A phenylalanine, sitting on a helix beside leucines, marks this site on a RING-type E3 ubiquitin transferase from Pentapetalae. The sequence shown may be just one domain of the protein, and the binder is a nanobody.

Target: MSPIVGSKQAEQLKQDGNSYFQKNRFGAAIDAYTEAITLCPNVPIYWTNRALCHRKRNDWQRVEEDCRKAIQLDHNSVKAHYYLGLALLQKEQYAEGVRELEKVSHCLLHMFKYLSGKWQLSIHQIGT

Starting nanobody: EVQLVESGGGLVQAGGSLRLSCVASGIGASTLFMAWYRQPPGNERDWVATIALGRTVEADSVKGRFTVSRDNAKNTLYLQMNSLEPEDTATYYCWDILDQIWGQGTLVTVSS

Here is the predicted structure of the unmutated complex.
């Protein structure tokens, strides 16, 4: 499969996962994002989208795993740091969890101060 | 799943004070990264203030008059509004920044 055809297929699988997520079908969403990751493992959004599904299922270990992969791919992913921080707190790893959330805090406070809230979250949401 | 419910709005005289509450409920509800917005009649929503962990930032138009705080035990966000002016009349909303969840809003009317 060529990289261009595989990339288009992975983006379609992401959209399928987004649709399943909006219907609260988190298992199906996880399967779709997993298939997108198999085709294109270096796209951070696929990992953070799957992490959010695991968050909805309270699977904090898998949230951590997916967020760490997303951060390896994009060190500035606000959602990956956010989900990682939450997962670490739930796992009672408080010091590291707070440190991750502080990174999010600094980014958000800066943007709100300098953009007066006109900056809509360009951070990756499910479905972006 | 997560729901935000604002309360505490009402009619208040210019120069007065009012405290708004935003209760977050549901599985995974959190008040760690929250903002207050307001929508004056006939206008767009304007940012008022943000709380991120233990730090806050306020819009210039309300700085020194409005204070954001949180009670973690009650999963509740507060907006203390002092020295209110008729220009502060608006529907006030809390917003979960990262999960992009809005509350239903609470109306504040400041009479001259």
């Amino acid at each position: 499969m060529s990289p261009i055809v595989g990339s288009k297929q992975a983006e379609q699988l992401k959209q399928d996962g987004n649709s399943y997520f909006q219907k609260n079908r988190f298992g199906a969403a996880i399967d779709a994002y997993t298939e997108a990751i198999t085709l294109c493992p270096n796209v951070p959004i696929y990992w953070t989208n799957r992490a959010l599904c695991h968050r909805k299922r309270n699977d904090w270990q898998r949230v951590e795993e997916d967020c760490r992969k997303a951060i390896q791919l994009d060190h500035n992913s606000v959602k990956a740091h956010y989900y990682l921080g939450l997962a670490l707190l739930q796992k009672e790893q408080y010091a590291e969890g707070v440190r991750e959330l502080e990174k999010v805090s600094h980014c958000l406070l800066h943007m709100f101060k300098y953009l007066s809230g006109k900056w809509q979250l360009s951070i990756h949401q499910i479905g972006t | 799943e997560v729901q935000l419910v604002e309360s505490g709005g009402g009619l208040v005289q210019a120069g007065g004070s009012l405290r708004l509450s935003c209760v977050a409920s549901g599985i995974g509800a959190s008040t760690l990264f929250m903002a207050w917005y307001r929508q004056p009649p006939g206008n767009e929503r304007d940012w008022v203030a943000t709380i991120a962990l233990g730090r806050t930032v306020e819009a210039d138009s309300v700085k020194g008059r409005f204070t954001v705080s949180r009670d973690n035990a009650k999963n509740t966000l507060y907006l203390q509004m002092n020295s209110l002016e008729p220009e502060d009349t608006a529907t006030y909303y809390c917003w979960d920044i990262l999960d992009q969840i809005w509350g239903q809003g609470t109306l504040v009317t400041v009479s001259s």

Structures and binding effects here are all model predictions, so experiments could tell a different story. Numbering runs sequentially along each chain rather than by an antibody scheme.

That phenylalanine is the target's F112, initially met by the binder's W47, T50 and I97. Each step makes substitutions in the binder and is compared with the working design, the best so far.

Step 1. V57 in CDR2 rests against the target's L109 and K113. Does V57->I raise, lower or preserve binding?

Prediction: It lowers it. The nanobody docks differently, with I57 against the target's M111 and Y114. The contacts do not explain why one extra carbon matters.

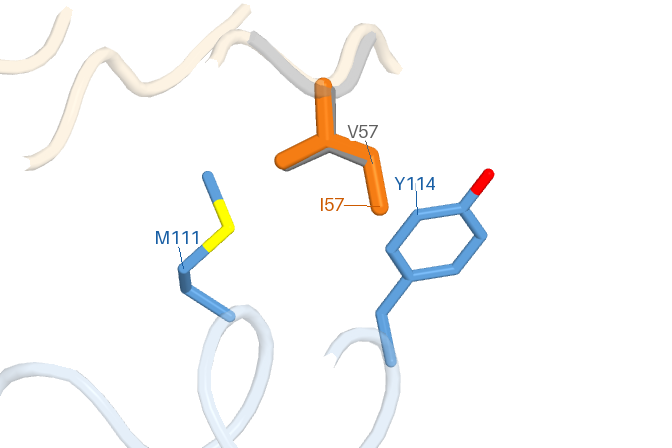
V57->I with target M111 and Y114, showing the old side chain in gray, the new in orange and target residues in blue. Only one of the repeated predictions is pictured each time, with dashes for its possible hydrogen bonds; the text counts only contacts that most of the models share.

Step 2. F33 in CDR1 lies among the target's Y82, L101, V104, S105 and L108. Is F33->T an improvement on the working design?

Prediction: No, a large step backward. In a changed pose, T33 only grazes target L108. Threonine is probably too small to cover this mostly hydrophobic patch.

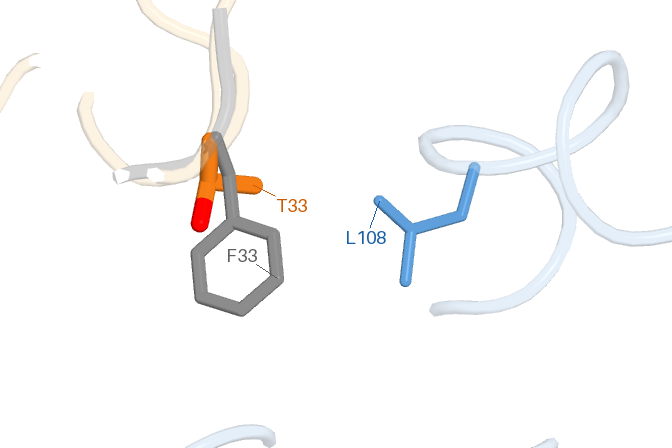
F33->T with target L108.

Step 3. Q100 in CDR3 touches the target's Q125. Will the Q100->L variant bind worse?

Prediction: Yes, far worse. The model cannot place the nanobody reliably. Leucine lacks glutamine's hydrogen-bonding amide, so this position may prefer a polar group.

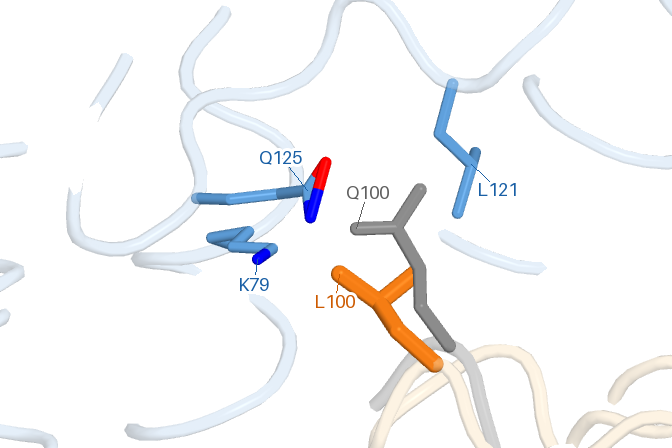
Q100->L with target K79, L121 and Q125.

Step 4. D99 in CDR3 forms a salt bridge with the target's R55. Does D99->A strengthen, weaken or preserve binding?

Prediction: It weakens it greatly. No dependable pose emerges. Alanine cannot pair with arginine, and that charge pair likely anchors the loop.

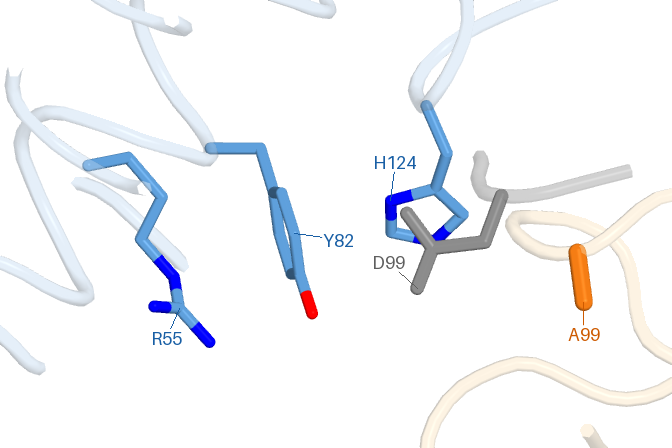
D99->A with target R55, Y82 and H124.

Step 5. The binder's V57 still meets target L109 and K113. Does V57->P improve on the working design?

Prediction: No, a step backward. The binder settles elsewhere, with P57 against target W119. Proline restricts the backbone and removes its NH donor, which may disturb the end of CDR2.

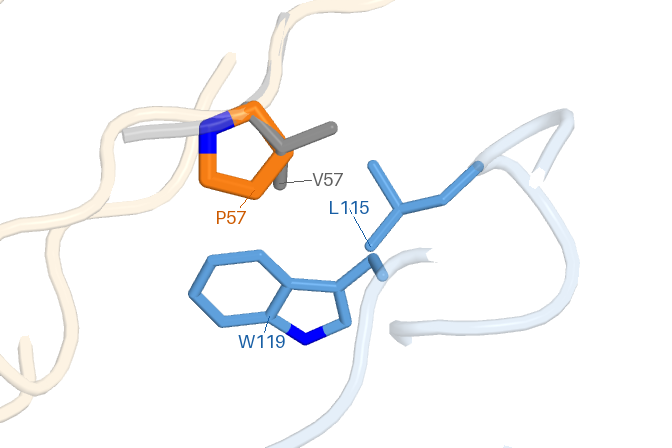
V57->P with target L115 and W119.

Step 6. A35 in CDR1 brushes target F112. In CDR2, A52 touches target S105 and L109, its backbone hydrogen-bonding to S105, while L53 lies against target L101, E102 and S105. Do A35->S, A52->W and L53->Y together make binding worse?

Prediction: Yes, far worse. In a different pose, S35 meets target F112, W52 meets L108 and Y53 skims Y82. Two bulky rings may crowd the helix, but no single substitution can be blamed.

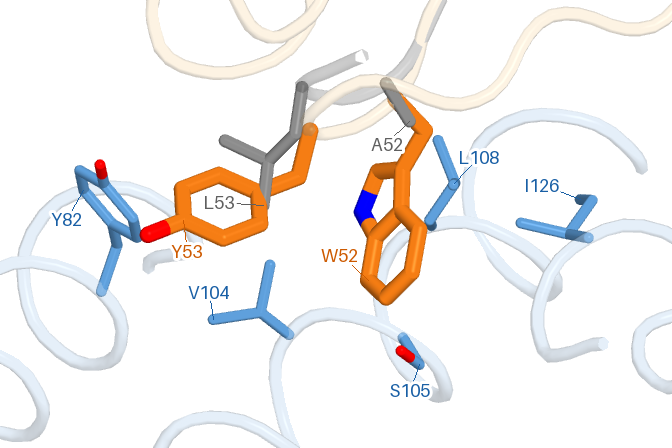
L53->Y and A52->W with target Y82, V104, S105, L108 and I126.

Step 7. G28 in CDR1 makes glancing contact with the target's R55. Does G28->D raise, lower or preserve binding?

Prediction: It lowers it. The nanobody reorients, and D28 touches target L52 and hydrogen-bonds to Y83 instead of pairing with the arginine. The loop may need glycine's flexibility.

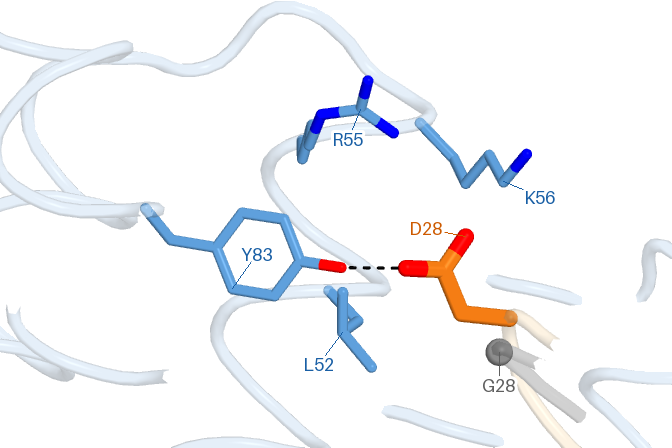
G28->D with target L52, R55, K56 and Y83.

Step 8. The binder's A52 sits against target S105 and L109, with a backbone hydrogen bond to the serine. Is A52->N an improvement?

Prediction: No, a setback. The pose changes, leaving N52 in faint contact with target S122 and I126. A backbone this close to the helix probably leaves room for only a small side chain.

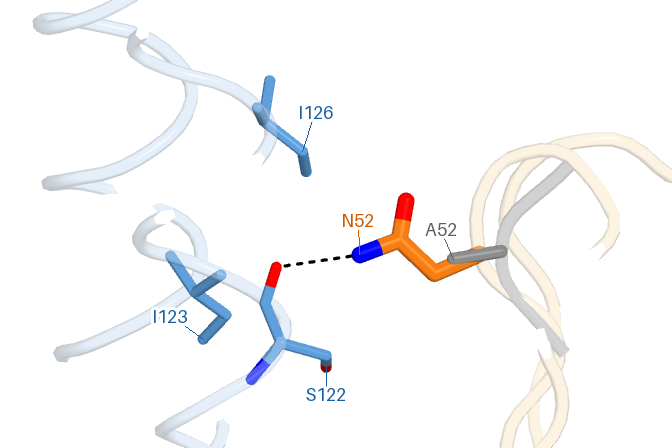
A52->N with target S122, I123 and I126.

Step 9. The binder's D99 pairs with target R55. Will D99->F bind worse?

Prediction: Yes, much worse. The model finds no convincing placement. With both a small and a large nonpolar replacement faring badly, the missing carboxylate is the likely cause.

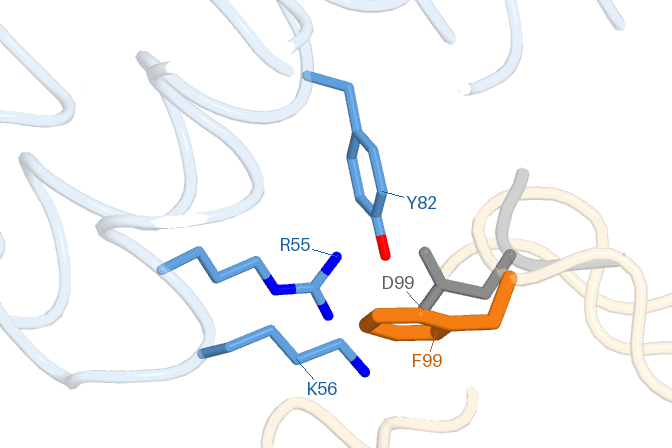
D99->F with target R55, K56 and Y82.

Step 10. S30 in CDR1 has no consistent partner, V57 touches target L109 and K113, and L98 in CDR3 touches target Y82 and L108. Do S30->I, V57->D and L98->M together raise, lower or preserve binding?

Prediction: They raise it, and all three enter the working design. I30 meets target L86, D57 just brushes L109, and M98 keeps leucine's partners while adding V78 and K79. The binder's Q100 loses target Q125. Methionine's longer reach may help, though this step cannot divide the credit.

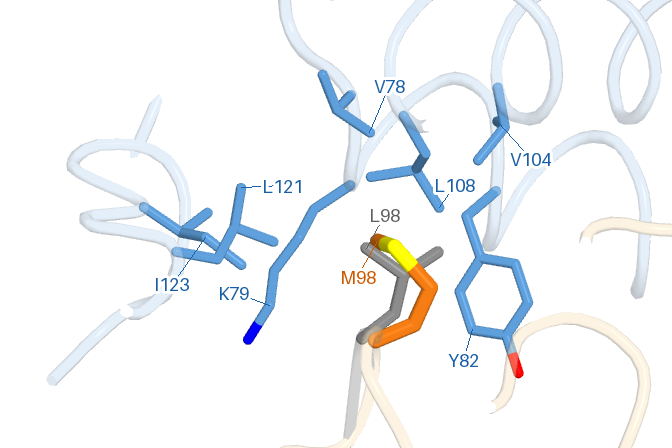
L98->M with target V78, K79, Y82, V104 and L108.

Step 11. The binder's F33 covers the patch around target V104, T50 in CDR2 touches F112, and M98 spans V78, K79, Y82 and L108. Is the combination F33->T, T50->W and M98->Q an improvement?

Prediction: No, a large step backward. No trustworthy pose remains. F33->T was damaging alone and may suffice here, so little can be said of the other two.

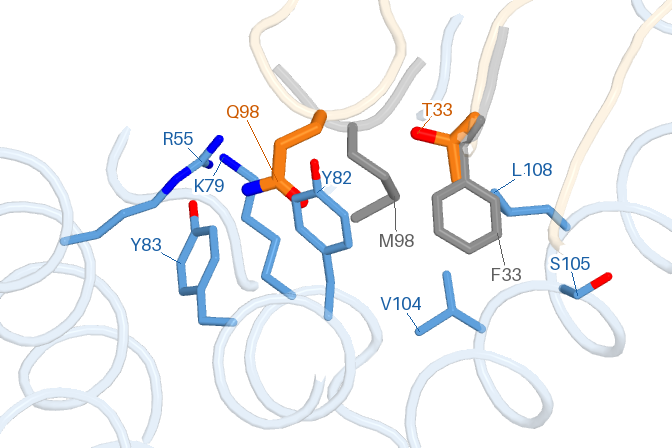
M98->Q and F33->T with target K79, Y82, V104, S105 and L108.

Step 12. The binder's M98 reaches target V78, K79, Y82 and L108. Does M98->L, restoring the original residue, make binding worse?

Prediction: Yes, far worse. The complex can no longer be modelled with confidence. This isolates methionine's value alongside I30 and D57, perhaps because its flexible chain extends toward target V78 and K79. Leucine did support a pose in the starting design, so context matters.

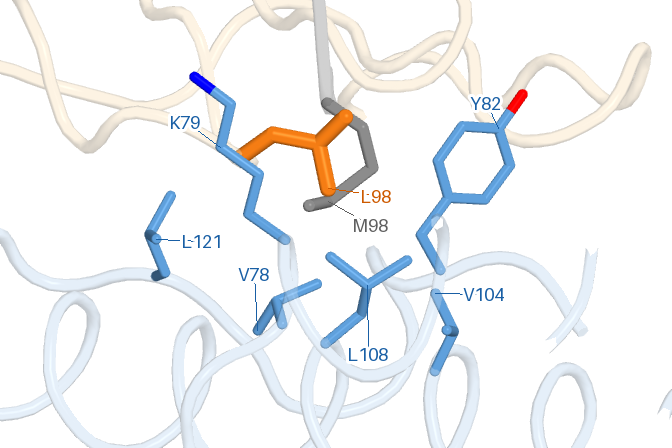
M98->L with target V78, K79, Y82 and L108.

Step 13. The binder's L53 lies along target L101, E102 and S105. Does L53->T raise, lower or preserve binding?

Prediction: It lowers it. T53 hydrogen-bonds to target S105, the binder's Y37 touches and hydrogen-bonds to target Q120, and the binder's R55 forms a salt bridge with target E102. These polar gains apparently do not repay the loss of leucine's nonpolar contact.

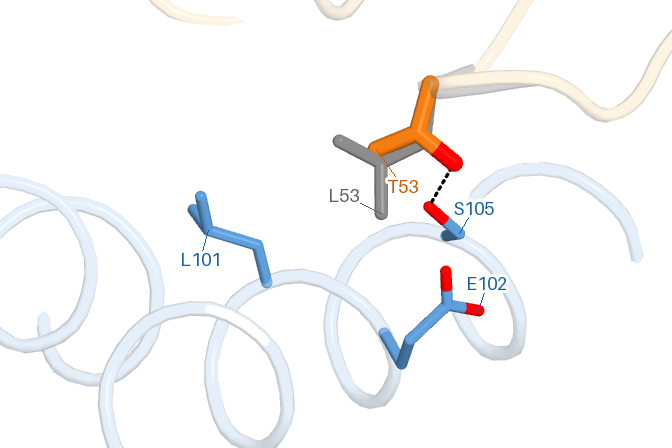
L53->T with target L101, E102 and S105.

Step 14. The binder's I30 leans on target L86. Is I30->N an improvement on the working design?

Prediction: Yes, an improvement, and N30 is carried forward. It hydrogen-bonds to target Y82. A short amide that engages the tyrosine seems to suit this spot better than a hydrophobic contact.

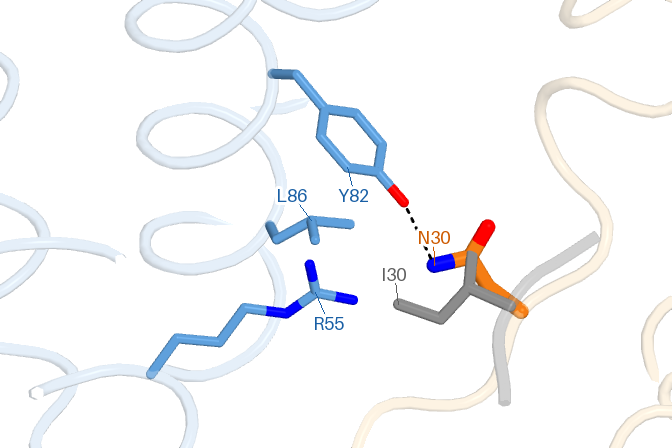
I30->N with target R55, Y82 and L86.

Step 15. The binder's G28 grazes target R55, N30 hydrogen-bonds to target Y82, and W95 in CDR3 has no regular partner. Do G28->Q, N30->E and W95->F together make binding worse?

Prediction: Yes, far worse. The pose shifts. Q28 hydrogen-bonds to target R55 and N58, E30 keeps the bond to Y82, and F95 touches L121. These contacts do not explain the decline, although losing G28 was also unfavorable in step 7.

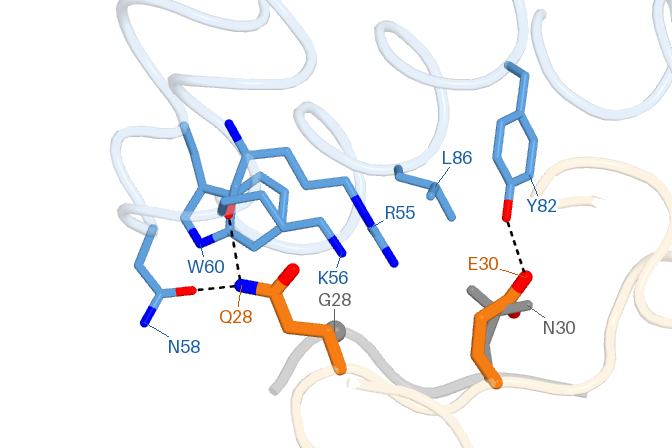
G28->Q and N30->E with target R55, N58, Y82 and L86.

Step 16. L32 in CDR1 lightly touches target L86 and L101, F33 covers the patch from Y82 to L108, and L53 meets L101, E102 and S105. Do L32->F, F33->L and L53->H together strengthen, weaken or preserve binding?

Prediction: They weaken it greatly. In a new pose, F32 and L33 both touch target Y82, and H53 hydrogen-bonds to it. Giving up F33 and L53 probably loosens the hold on the helix, though the effects cannot be separated.

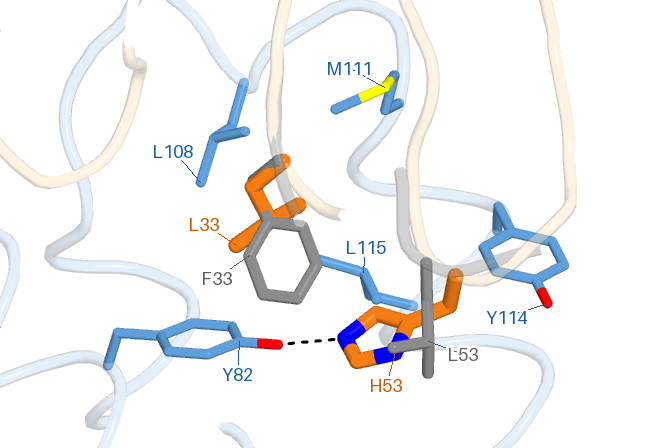
L53->H and F33->L with target Y82, L108, M111, Y114 and L115.

Step 17. The binder's T50 sits against target F112. Is T50->P an improvement?

Prediction: No, roughly equal, so the working design keeps T50. P50 touches F112 too, suggesting that a compact side chain serves here even without a hydroxyl.

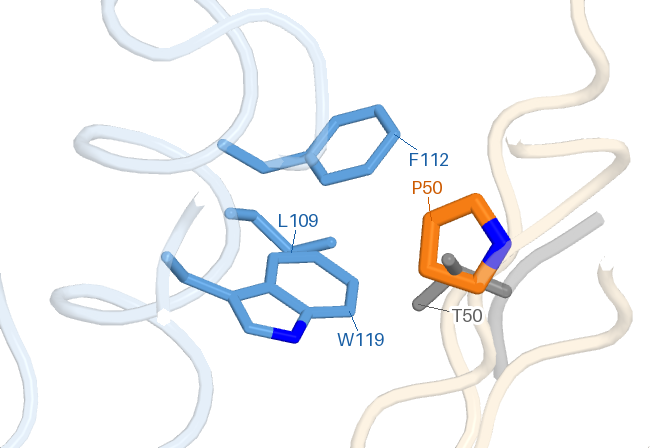
T50->P with target L109, F112 and W119.

Step 18. The binder's Q100 now rests on target I123. Will Q100->N bind worse?

Prediction: No, better, and N100 is kept. It meets target H124. Elsewhere the binder's Y37 gains target F112 and T50 gains L109, while its K63 comes near the like-charged target K113. The shorter side chain, still a polar amide, may let the interface settle more closely.

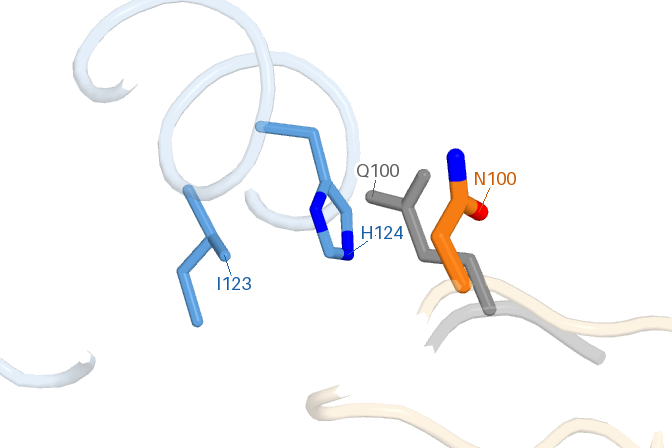
Q100->N with target I123 and H124.

The best design overall carries S30->N, V57->D, L98->M and Q100->N. It is predicted to bind far better than the start, with a confidently modelled interface.

Final nanobody: EVQLVESGGGLVQAGGSLRLSCVASGIGANTLFMAWYRQPPGNERDWVATIALGRTDEADSVKGRFTVSRDNAKNTLYLQMNSLEPEDTATYYCWDIMDNIWGQGTLVTVSS

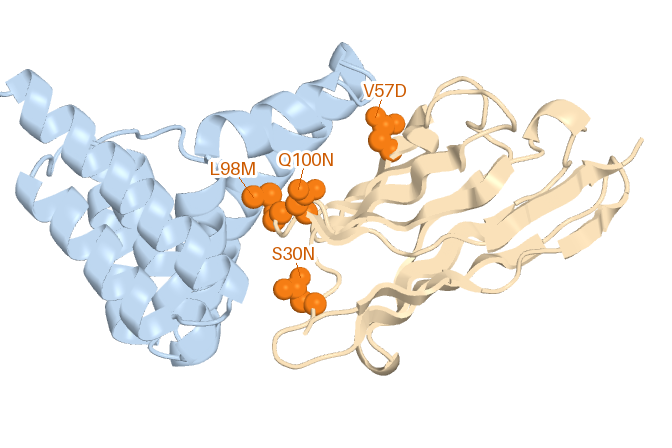
The final complex, with the target in pale blue, the binder in pale orange and side chains that differ from the start as orange spheres.

For this target, the predictions favor a hydrophobic center. The binder's aromatic F33 and flexible M98 share the target's Y82, V104 and L108, while leucine at binder position 53 covers target L101 and E102. The binder's A35, Y37, W47, T50, W95 and I97 surround target F112, with threonine or proline about equally suitable at position 50. A small residue at 52 appears to let the binder's backbone hydrogen-bond to target S105.

Around that center, the predictions favor well-placed polar groups: aspartate at binder position 99 for target R55, and asparagines at 30 and 100 for target Y82 and H124. In the final model, the binder's R55 pairs with target E102 and its D57 with target K113, though neither pair is tested alone.

They argue against nonpolar residues at binder position 99, leucine at 100, threonine at 33 or 53, enlarging A52, replacing G28, isoleucine or proline at 57, and returning M98 to leucine. Extra hydrogen bonds do not appear to help when they cost hydrophobic contact or displace the nanobody.